The surface of the target covered by this binder has two parts: a strand whose edge is open to pairing, and beside it a greasy patch formed by strand and helix residues. Charged residues sit around both. The target is a glycosyltransferase 25 family member from the sponge Amphimedon queenslandica, and the sequence shown may be one domain of it.

Target sequence: MRTVLILEDDIDFQPNFKSNLKRTLQEVNSHDPDWDLVYVGRKELSPNVESIIPGTKNLVIPRYSYWTLGYIISNRGAEKLIAGRPFDNILPVDEYIPIMYNDHPENDWVHYYENTTRDLRVYSAYPLLVYPTHFAGDKGWYSDTEPPIEVL

The binder is a 71-residue minibinder.

Starting binder sequence: RYLTRYVVTIDENGRPSIRKTSQRLVDLDDDDDDDIVVVRVKQVDGELYLDVVSDDDDPEFVIALAIFFLQ

Predicted starting complex, target first:
Amino acid sequence: MRTVLILEDDIDFQPNFKSNLKRTLQEVNSHDPDWDLVYVGRKELSPNVESIIPGTKNLVIPRYSYWTLGYIISNRGAEKLIAGRPFDNILPVDEYIPIMYNDHPENDWVHYYENTTRDLRVYSAYPLLVYPTHFAGDKGWYSDTEPPIEVL
Amino acid sequence: RYLTRYVVTIDENGRPSIRKTSQRLVDLDDDDDDDIVVVRVKQVDGELYLDVVSDDDDPEFVIALAIFFLQ
């Protein structure tokens, strides 16, 4: 099974990003081998109702989110997202993903996809593994800048 | 491993297309079994670039996924 990590350009990484990513993948594979997508960076809108999944230490089921900074996607997840025909409707990808896991608050936008199979199985790392580069004023924060991608 | 840059454009018919613009072999010494393809998404002047690190020199799955970002 091929797994893809998709990252926005202007992000910072949490310390120990590589080991935390590996742990998140191990936990989601054990919890739900049929997972489609795992957020590693997003805007958390409802953190107080997103409980740690029993049996894991670093995994939650996310509620509606936007500002998607990074996610891991499986081959199945990619196929589901493309099958929903996102190019027939004008929505940003970070709004499309919550529609596909049935947790988007804007009924008018959800209506564009009423005839689409929406069965995306989505999880999120907790705590998040990436943050926006302009993460406010936290000079004591450093990032582990050792992802496998060199910035070109 | 390969580090490949793709450019994603919209043609005159409104259809997305993906073109490889460069590729080089990179020596990553601590990647001892990663099956993970890493994609860095960049948008400059209305053009979408994907920087992809993969064991494959032609990761078709990633290219198909990249079309998804053209909204």

All structures and effects described here were computed from modelled interfaces; none was measured by experiment.

In the starting model, the binder's third strand lined up with the target strand running from T3 to L7. V37, V39 and V41 of the binder made backbone hydrogen bonds there, and the side chain of R40 hydrogen-bonded to the backbone of target E8 and D9. The binder's helix laid F61, L65, F68 and F69 over the greasy patch, which includes target I6, I73, A78, L81 and V93. At the rim, binder D30 formed a salt bridge with target K18, and binder D56 formed one with target R2. Each trial below was compared with the running best, the design that later edits were built on.

In the first trial, with D to A at position 55 and L to I at position 65 installed, the binder was predicted to prove an equivalent binder. The running best stayed as it was. Position 55 touched no target residue before or after. On the helix, L65 had covered target I6, I73 and A78, while I65 kept I6 and A78 but lost I73. Leucine and isoleucine are equally greasy and alike in size, which may be why so little changed.

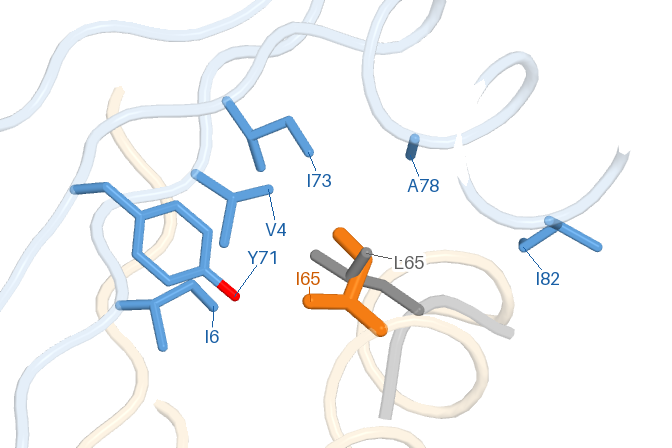
L to I at position 65, with the old side chain in gray, the new one in orange and target residues including I6, I73 and A78 in blue. Here and below, any dashes link polar atoms that lie close in one sampled model; the description keeps to bonds found in a majority of the models.

In the second trial, with V to A at position 62, F to H at position 69 and Q to N at position 71 introduced, the predicted affinity of the binder for the target rose. This variant became the running best. A62 now rested against target V4, where V62 had made no steady contact. F69 had covered target I6 and Y71; H69 kept I6, reached V93 and hydrogen-bonded to Y71. Position 71 gave up a slight touch on P92. Histidine can form a hydrogen bond that phenylalanine cannot, which may have helped, but the three edits were not separated.

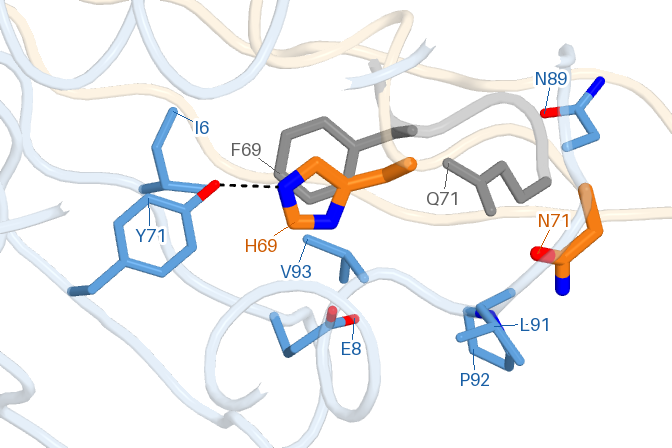
F to H at position 69 and Q to N at position 71, shown with target residues including I6, Y71, P92 and V93.

In the third trial's variant, with R to I at position 40 and F to Y at position 68, the binder's predicted hold on the target was unchanged. Neither edit was carried forward. R40, on the pairing strand, had lain against target L7, D9 and I149 and hydrogen-bonded to the backbone of E8 and D9. I40 lost those bonds and touched D9 and P147. On the helix, Y68 exchanged target L81, V93 and Y96 for I82 and R85. More contact seems to have been lost than gained, so the contacts do not explain the even result.

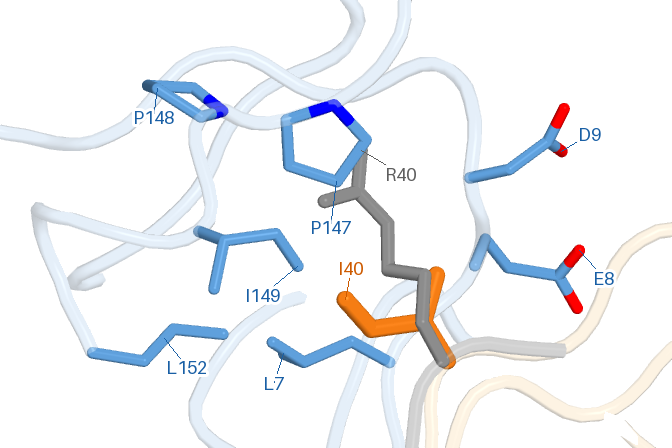
R to I at position 40, shown with target residues including L7, E8, D9, P147 and I149.

The fourth trial introduced G to A at position 14, D to S at position 31 and K to L at position 42. Of the two, the running best and this variant, the better predicted binder of the target was the running best, which was kept. K42 had formed a salt bridge with target D9; L42 still lay against D9 but could not form one. R40 also lost its hydrogen bond to the D9 backbone. A14 only grazed F87, and position 31 made no steady contact either way. The lost charge pairing at D9 is a plausible cause, though three edits came together.

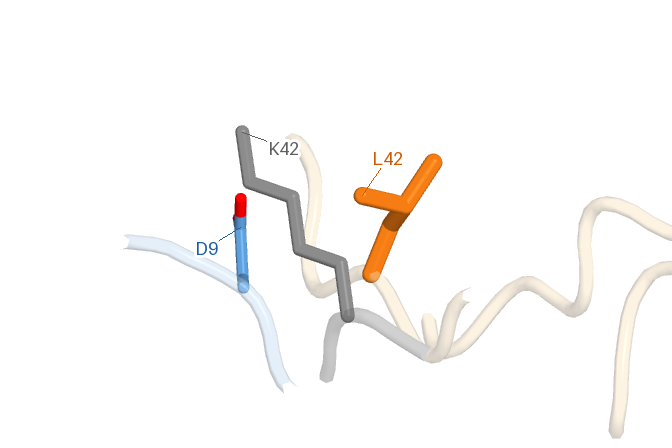
K to L at position 42, shown with target residue D9.

In the fifth trial, two changes were made to the binder: V to Y at position 37 and V to D at position 41. The predicted outcome for binding was a large decline, and the running best stood. Both valines had paired through their backbones with the target strand, V37 with T3 and L5, V41 with L7 and D9. V37 had also covered V4. The variant gave no arrangement reliable enough to read new contacts from. One likely strain is D41's negative charge being brought near the equally negative D9.

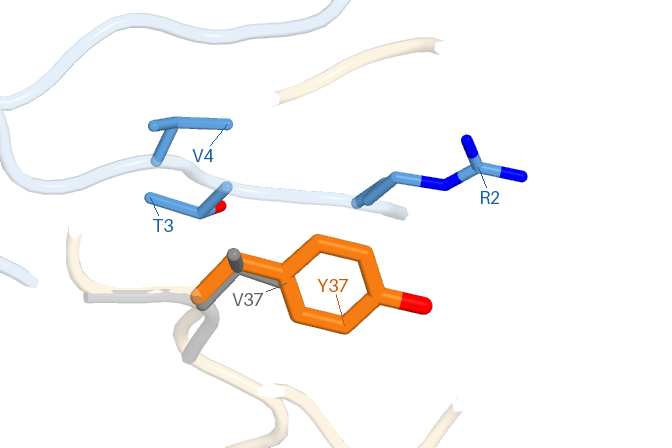
V to Y at position 37, shown with target residues R2, T3 and V4.

When the sixth trial introduced D to Q at position 31 and F to Y at position 68, what the model showed was looser predicted binding. The running best was retained. Position 31 again touched nothing steadily. F68 had covered target L81, V93 and Y96, whereas Y68 lay against P86, F87 and V93, and H69 lost its hydrogen bond to Y71. That lost bond may have mattered. The tyrosine itself is not clearly to blame, since it had come out level beside a different partner edit.

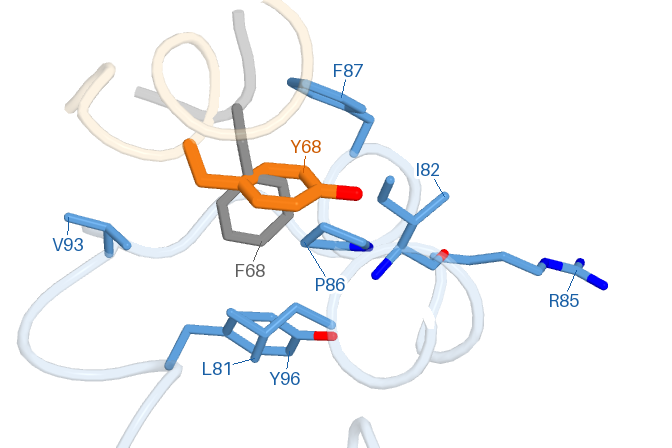
F to Y at position 68, shown with target residues including L81, P86, F87, V93 and Y96.

In the seventh trial, with D to V at position 34, R to P at position 40 and D to M at position 51 installed, the binder was predicted to prove a far inferior binder. None of the three was kept. Before the edits, D34 had brushed target K22, D51 had rested against I149, and R40 had gripped the backbone of E8 and D9. Afterwards the predicted placement was too uncertain to interpret. Proline generally fits poorly within a strand, which may have disturbed the pairing edge.

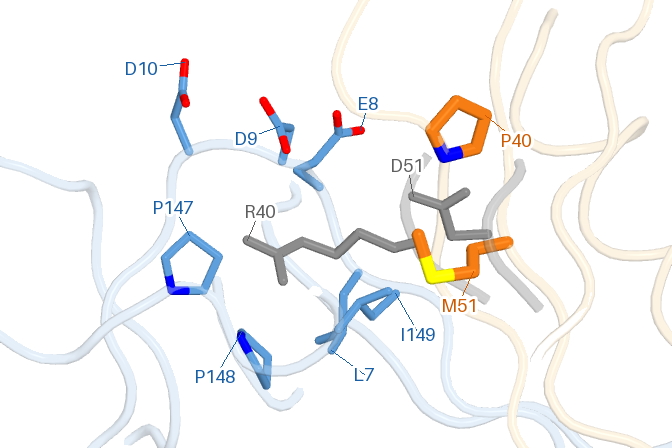
R to P at position 40 and D to M at position 51, with the variant laid onto the earlier design's pose beside target residues including L7, E8, D9 and I149.

In the eighth trial, with V to M at position 37 and R to P at position 40 introduced, the predicted affinity of the binder for the target fell sharply. The running best remained in place. V37 had covered V4 and paired with T3 and L5, and R40 had held the E8 and D9 backbone. Once more no dependable placement emerged. Proline's poor fit in a strand would suit this result too, although M37 may share the blame.

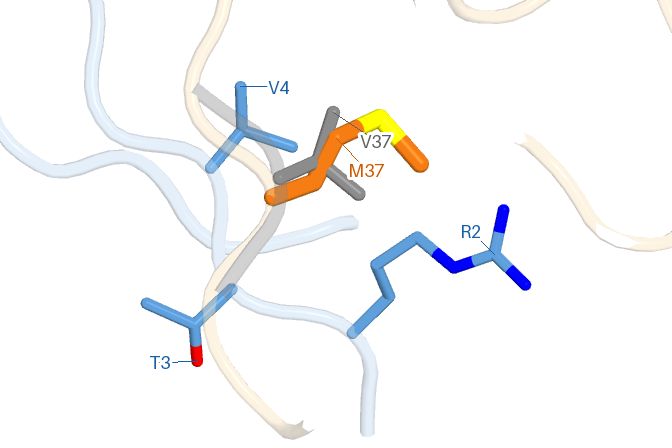
V to M at position 37, shown with target residues R2, T3 and V4.

In the ninth trial's variant, with R to M at position 24, I to T at position 36 and L to F at position 70, the binder's predicted hold on the target was weaker. The edits were dropped. I36 had rested against target T3; T36 hydrogen-bonded to T3 instead. F70 only skimmed I6 and E8, position 24 stayed clear of the target, and V37 lost its contact with V4. These small exchanges do not clearly explain the decline.

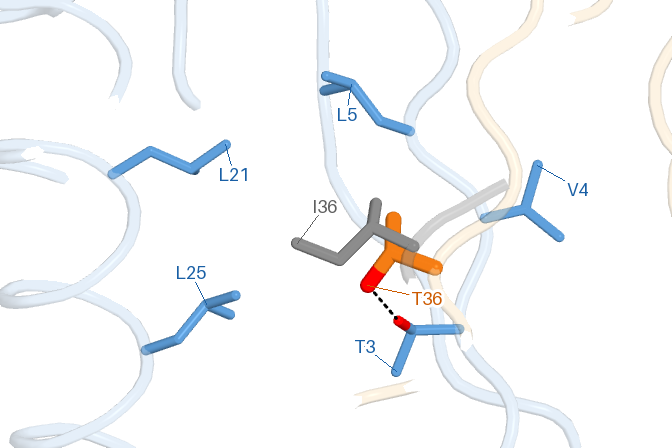
I to T at position 36, shown with target residues including T3, V4 and L5.

The tenth trial introduced D to P at position 34 and L to I at position 65. Of the two, the running best and this variant, the better predicted binder of the target was the variant, which became the new running best. P34 gave up D34's faint touch on K22. L65 had covered I73 and A78; I65 covered those plus I6 and I82. Elsewhere, binder D29 gained a salt bridge with target K18. The wider greasy contact may have contributed, but the same change at 65 had earlier come out level with another partner, so neither edit can claim the gain.

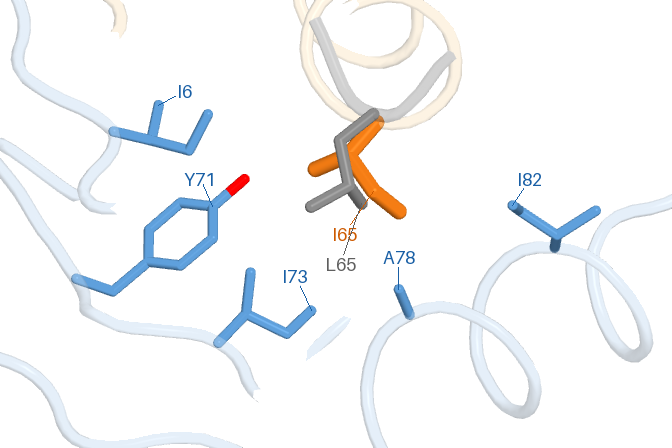
L to I at position 65, shown with target residues including I6, I73, A78 and I82.

In the eleventh trial, two changes were made to the binder: R to L at position 40 and N to G at position 71. The predicted outcome for binding was a decline, and neither was carried forward. L40 kept only L7, losing D9 and the hydrogen bonds to the backbone of E8 and D9. F61 lost N75 and A78, and V41 lost E8. Position 71 touched nothing before or after. Leucine cannot form R40's hydrogen bonds, a likely cost, though I40 had drawn level without them beside another edit.

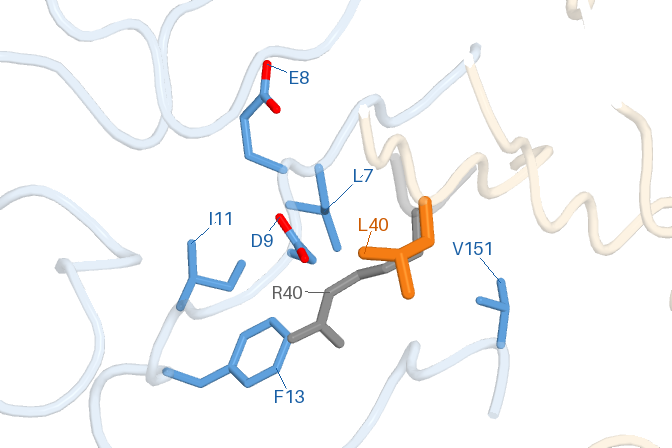
R to L at position 40, shown with target residues including L7, E8 and D9.

When the twelfth trial introduced V to D at position 37, F to L at position 61 and H to M at position 69, what the model showed was looser predicted binding. The running best was unchanged. D37 kept its backbone pairing and added a salt bridge with target R2. L61 lost V4 and A78 but touched R2. M69 gained L81 and I97 while losing I6 and the hydrogen bonds to E8 and Y71. The whole binder also shifted. Methionine's inability to replace those hydrogen bonds is one possible reason.

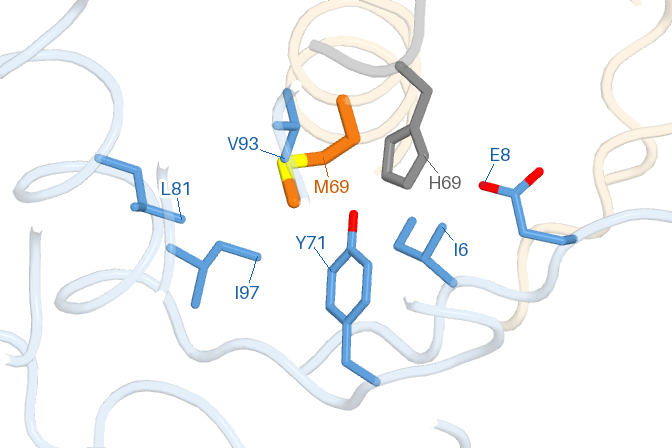
H to M at position 69, shown with target residues including I6, E8, Y71, L81 and I97.

In the thirteenth trial, with D to N at position 31, V to A at position 37 and R to G at position 40 installed, the binder was predicted to prove a far inferior binder. All three were set aside. D31, which now lay against target K18, gave way to an asparagine that only grazed K18 and K22. A37 kept its backbone pairing but lost R2. G40 merely brushed L7 and I149, and the binder shifted. Glycine has no side chain with which to replace R40's grip, a probable part of the loss.

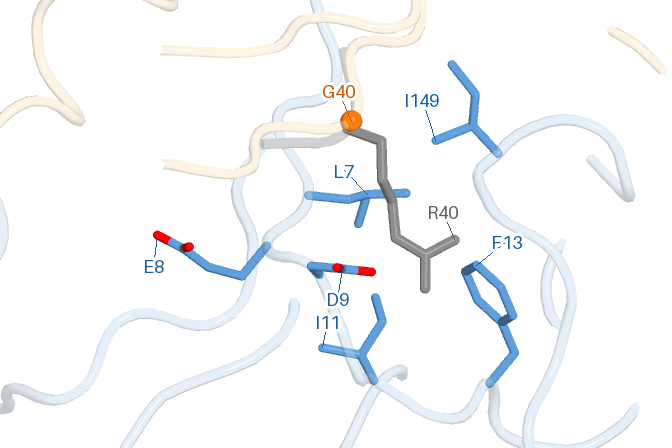
R to G at position 40, shown with target residues including L7, E8, D9 and I149.

In the fourteenth trial, with V to A at position 39, H to Y at position 69 and N to S at position 71 introduced, the predicted affinity of the binder for the target fell steeply. The running best was kept. A39 still paired with L5 and L7 but no longer covered I6. Y69 kept V93 and lay against E8, losing I6, Y71 and both hydrogen bonds. S71 gained a hydrogen bond to the L91 backbone, and the binder shifted. Alanine's smaller side chain, leaving I6 less covered, may have contributed.

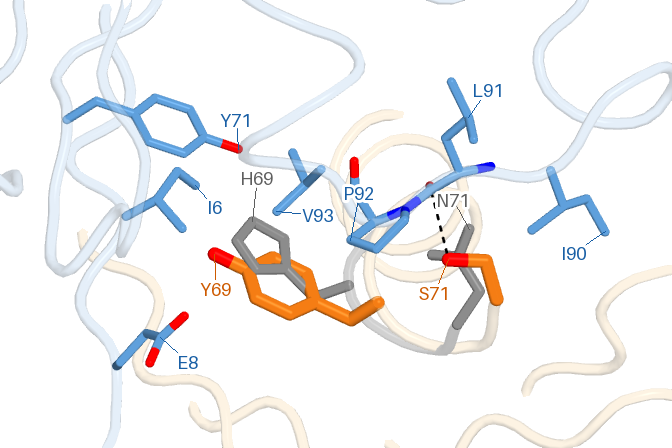
H to Y at position 69 and N to S at position 71, shown with target residues including I6, E8, Y71, L91 and V93.

In the fifteenth trial's variant, with D to P at position 27 and D to N at position 35, the binder's predicted hold on the target was stronger. It became the running best. P27 touched nothing, as D27 had not, and N35 kept the backbone pairing with T3. The gains lay elsewhere: R40 reached I11, K42 formed a salt bridge with D9, and the backbone of Q43 hydrogen-bonded to D9. V41 lost E8 and I65 lost I82. Any benefit therefore looks indirect, and it cannot be divided between the two edits.

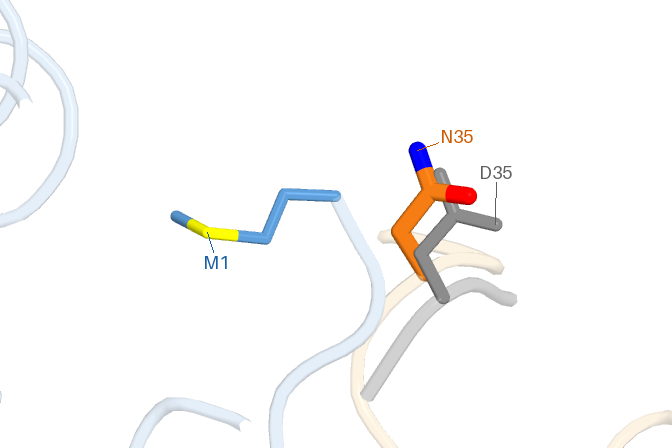
D to N at position 35, shown with target residue M1.

The sixteenth trial introduced I to K at position 36 and F to L at position 68. Of the two, the running best and this variant, the better predicted binder of the target was neither, so the running best stayed. K36 left L25 for I72 and hydrogen-bonded to the L152 backbone. L68 kept L81 and V93, gained P86 and F87, and lost I82, R85 and Y96. R40 gained a salt bridge with E146 but lost its hydrogen bond to the D9 backbone. Leucine is still large and greasy, which may be why the exchange was tolerated.

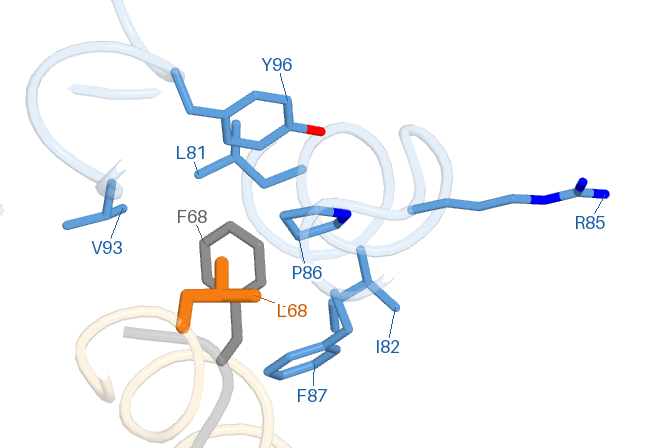
F to L at position 68, shown with target residues including L81, I82, R85, F87 and V93.

In the seventeenth trial, two changes were made to the binder: D to M at position 51 and F to V at position 68. The predicted outcome for binding was a large decline, and both were discarded. D51 had no steady contact at this stage, while F68 covered L81, I82, R85, V93 and Y96. The variant's placement could not be trusted. Valine is much smaller than phenylalanine and would probably fill less of the patch, but M51 was never tested apart from it.

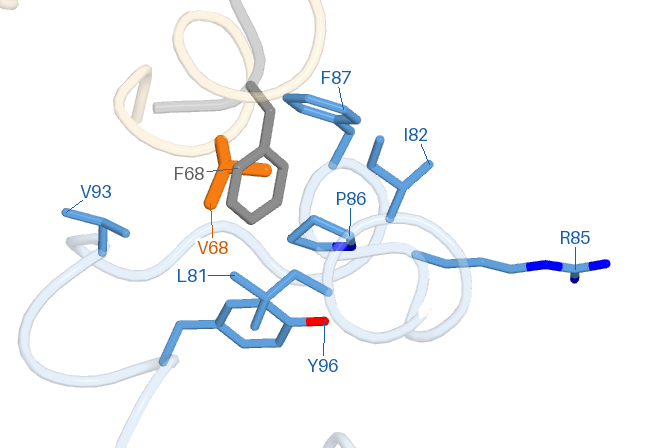
F to V at position 68, shown with target residues including L81, I82, R85, V93 and Y96.

When the eighteenth trial introduced V to R at position 39 and D to F at position 51, what the model showed was far looser predicted binding. The running best held. V39 had covered I6 and paired with L5 and L7; the variant settled into no credible placement. Arginine would bring a charge to a spot where a greasy side chain had met greasy I6, a likely source of trouble, though F51 may have added to it.

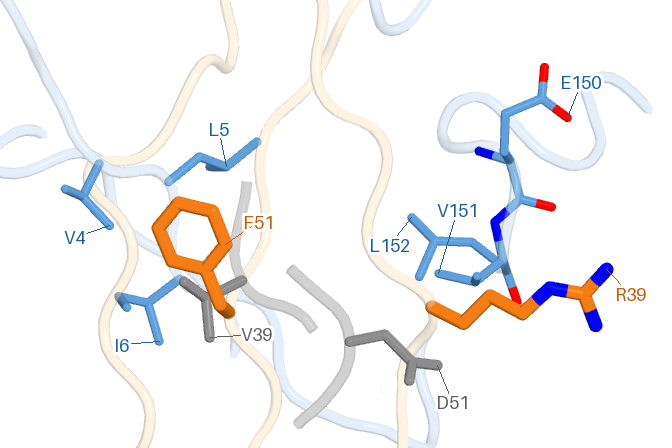
V to R at position 39 and D to F at position 51, with the variant laid onto the earlier design's pose beside target residues including L5, I6 and L152.

The overall best was the variant from the fifteenth trial. It carries A62, H69, N71, P34, I65, P27 and N35, and was predicted to bind far better than the starting design.

Final binder sequence: RYLTRYVVTIDENGRPSIRKTSQRLVPLDDDDDPNIVVVRVKQVDGELYLDVVSDDDDPEFAIAIAIFHLN

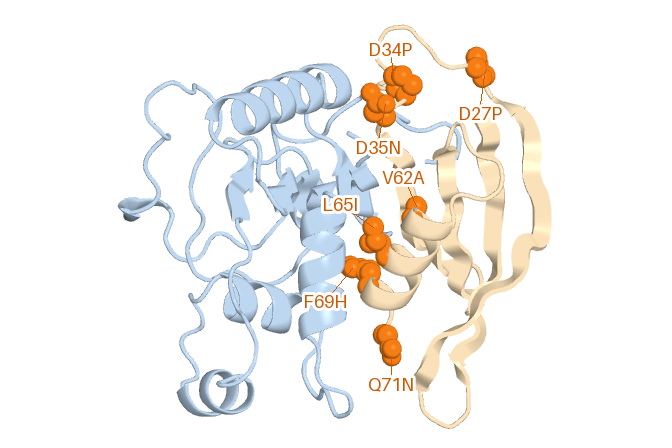
The whole final complex, with the target in pale blue, the binder in pale orange and the side chains that differ from the start as orange spheres.

What the predictions favor for this target is, first, a strand that pairs cleanly with T3, L5 and L7. Binder positions 37, 39 and 41 carry that pairing, and valine served at all three. Every replacement tried there fell in a losing variant, even where the pairing survived, though always beside other edits. At 39, a greasy side chain large enough to cover I6 looks best.

Position 40 favors arginine, which reaches the backbone of E8 and D9. Isoleucine drew level once, leucine lost, and glycine and proline sat in variants that lost heavily. Proline there is best avoided. At 42, a positive charge suits acidic D9.

On the helix, 61, 65 and 68 should stay greasy to cover the patch around I6, I73, A78, L81 and V93. At 68, phenylalanine was never beaten; leucine drew level, tyrosine gave mixed results, and valine appeared only in a heavy loss. Position 69 favors histidine, which combines contact with I6 and hydrogen bonds to E8 and Y71; methionine and tyrosine both came in losing sets.

Near K18, acidic residues at 29, 31 and 32 make sense. Replacing D31 always coincided with a loss, but never alone. Greasy replacements for D51 are also a risk, again untested singly. Finally, the gains that arrived with P34, and with P27 and N35, are a reminder that residues with little side-chain contact may still matter, for reasons these models do not settle.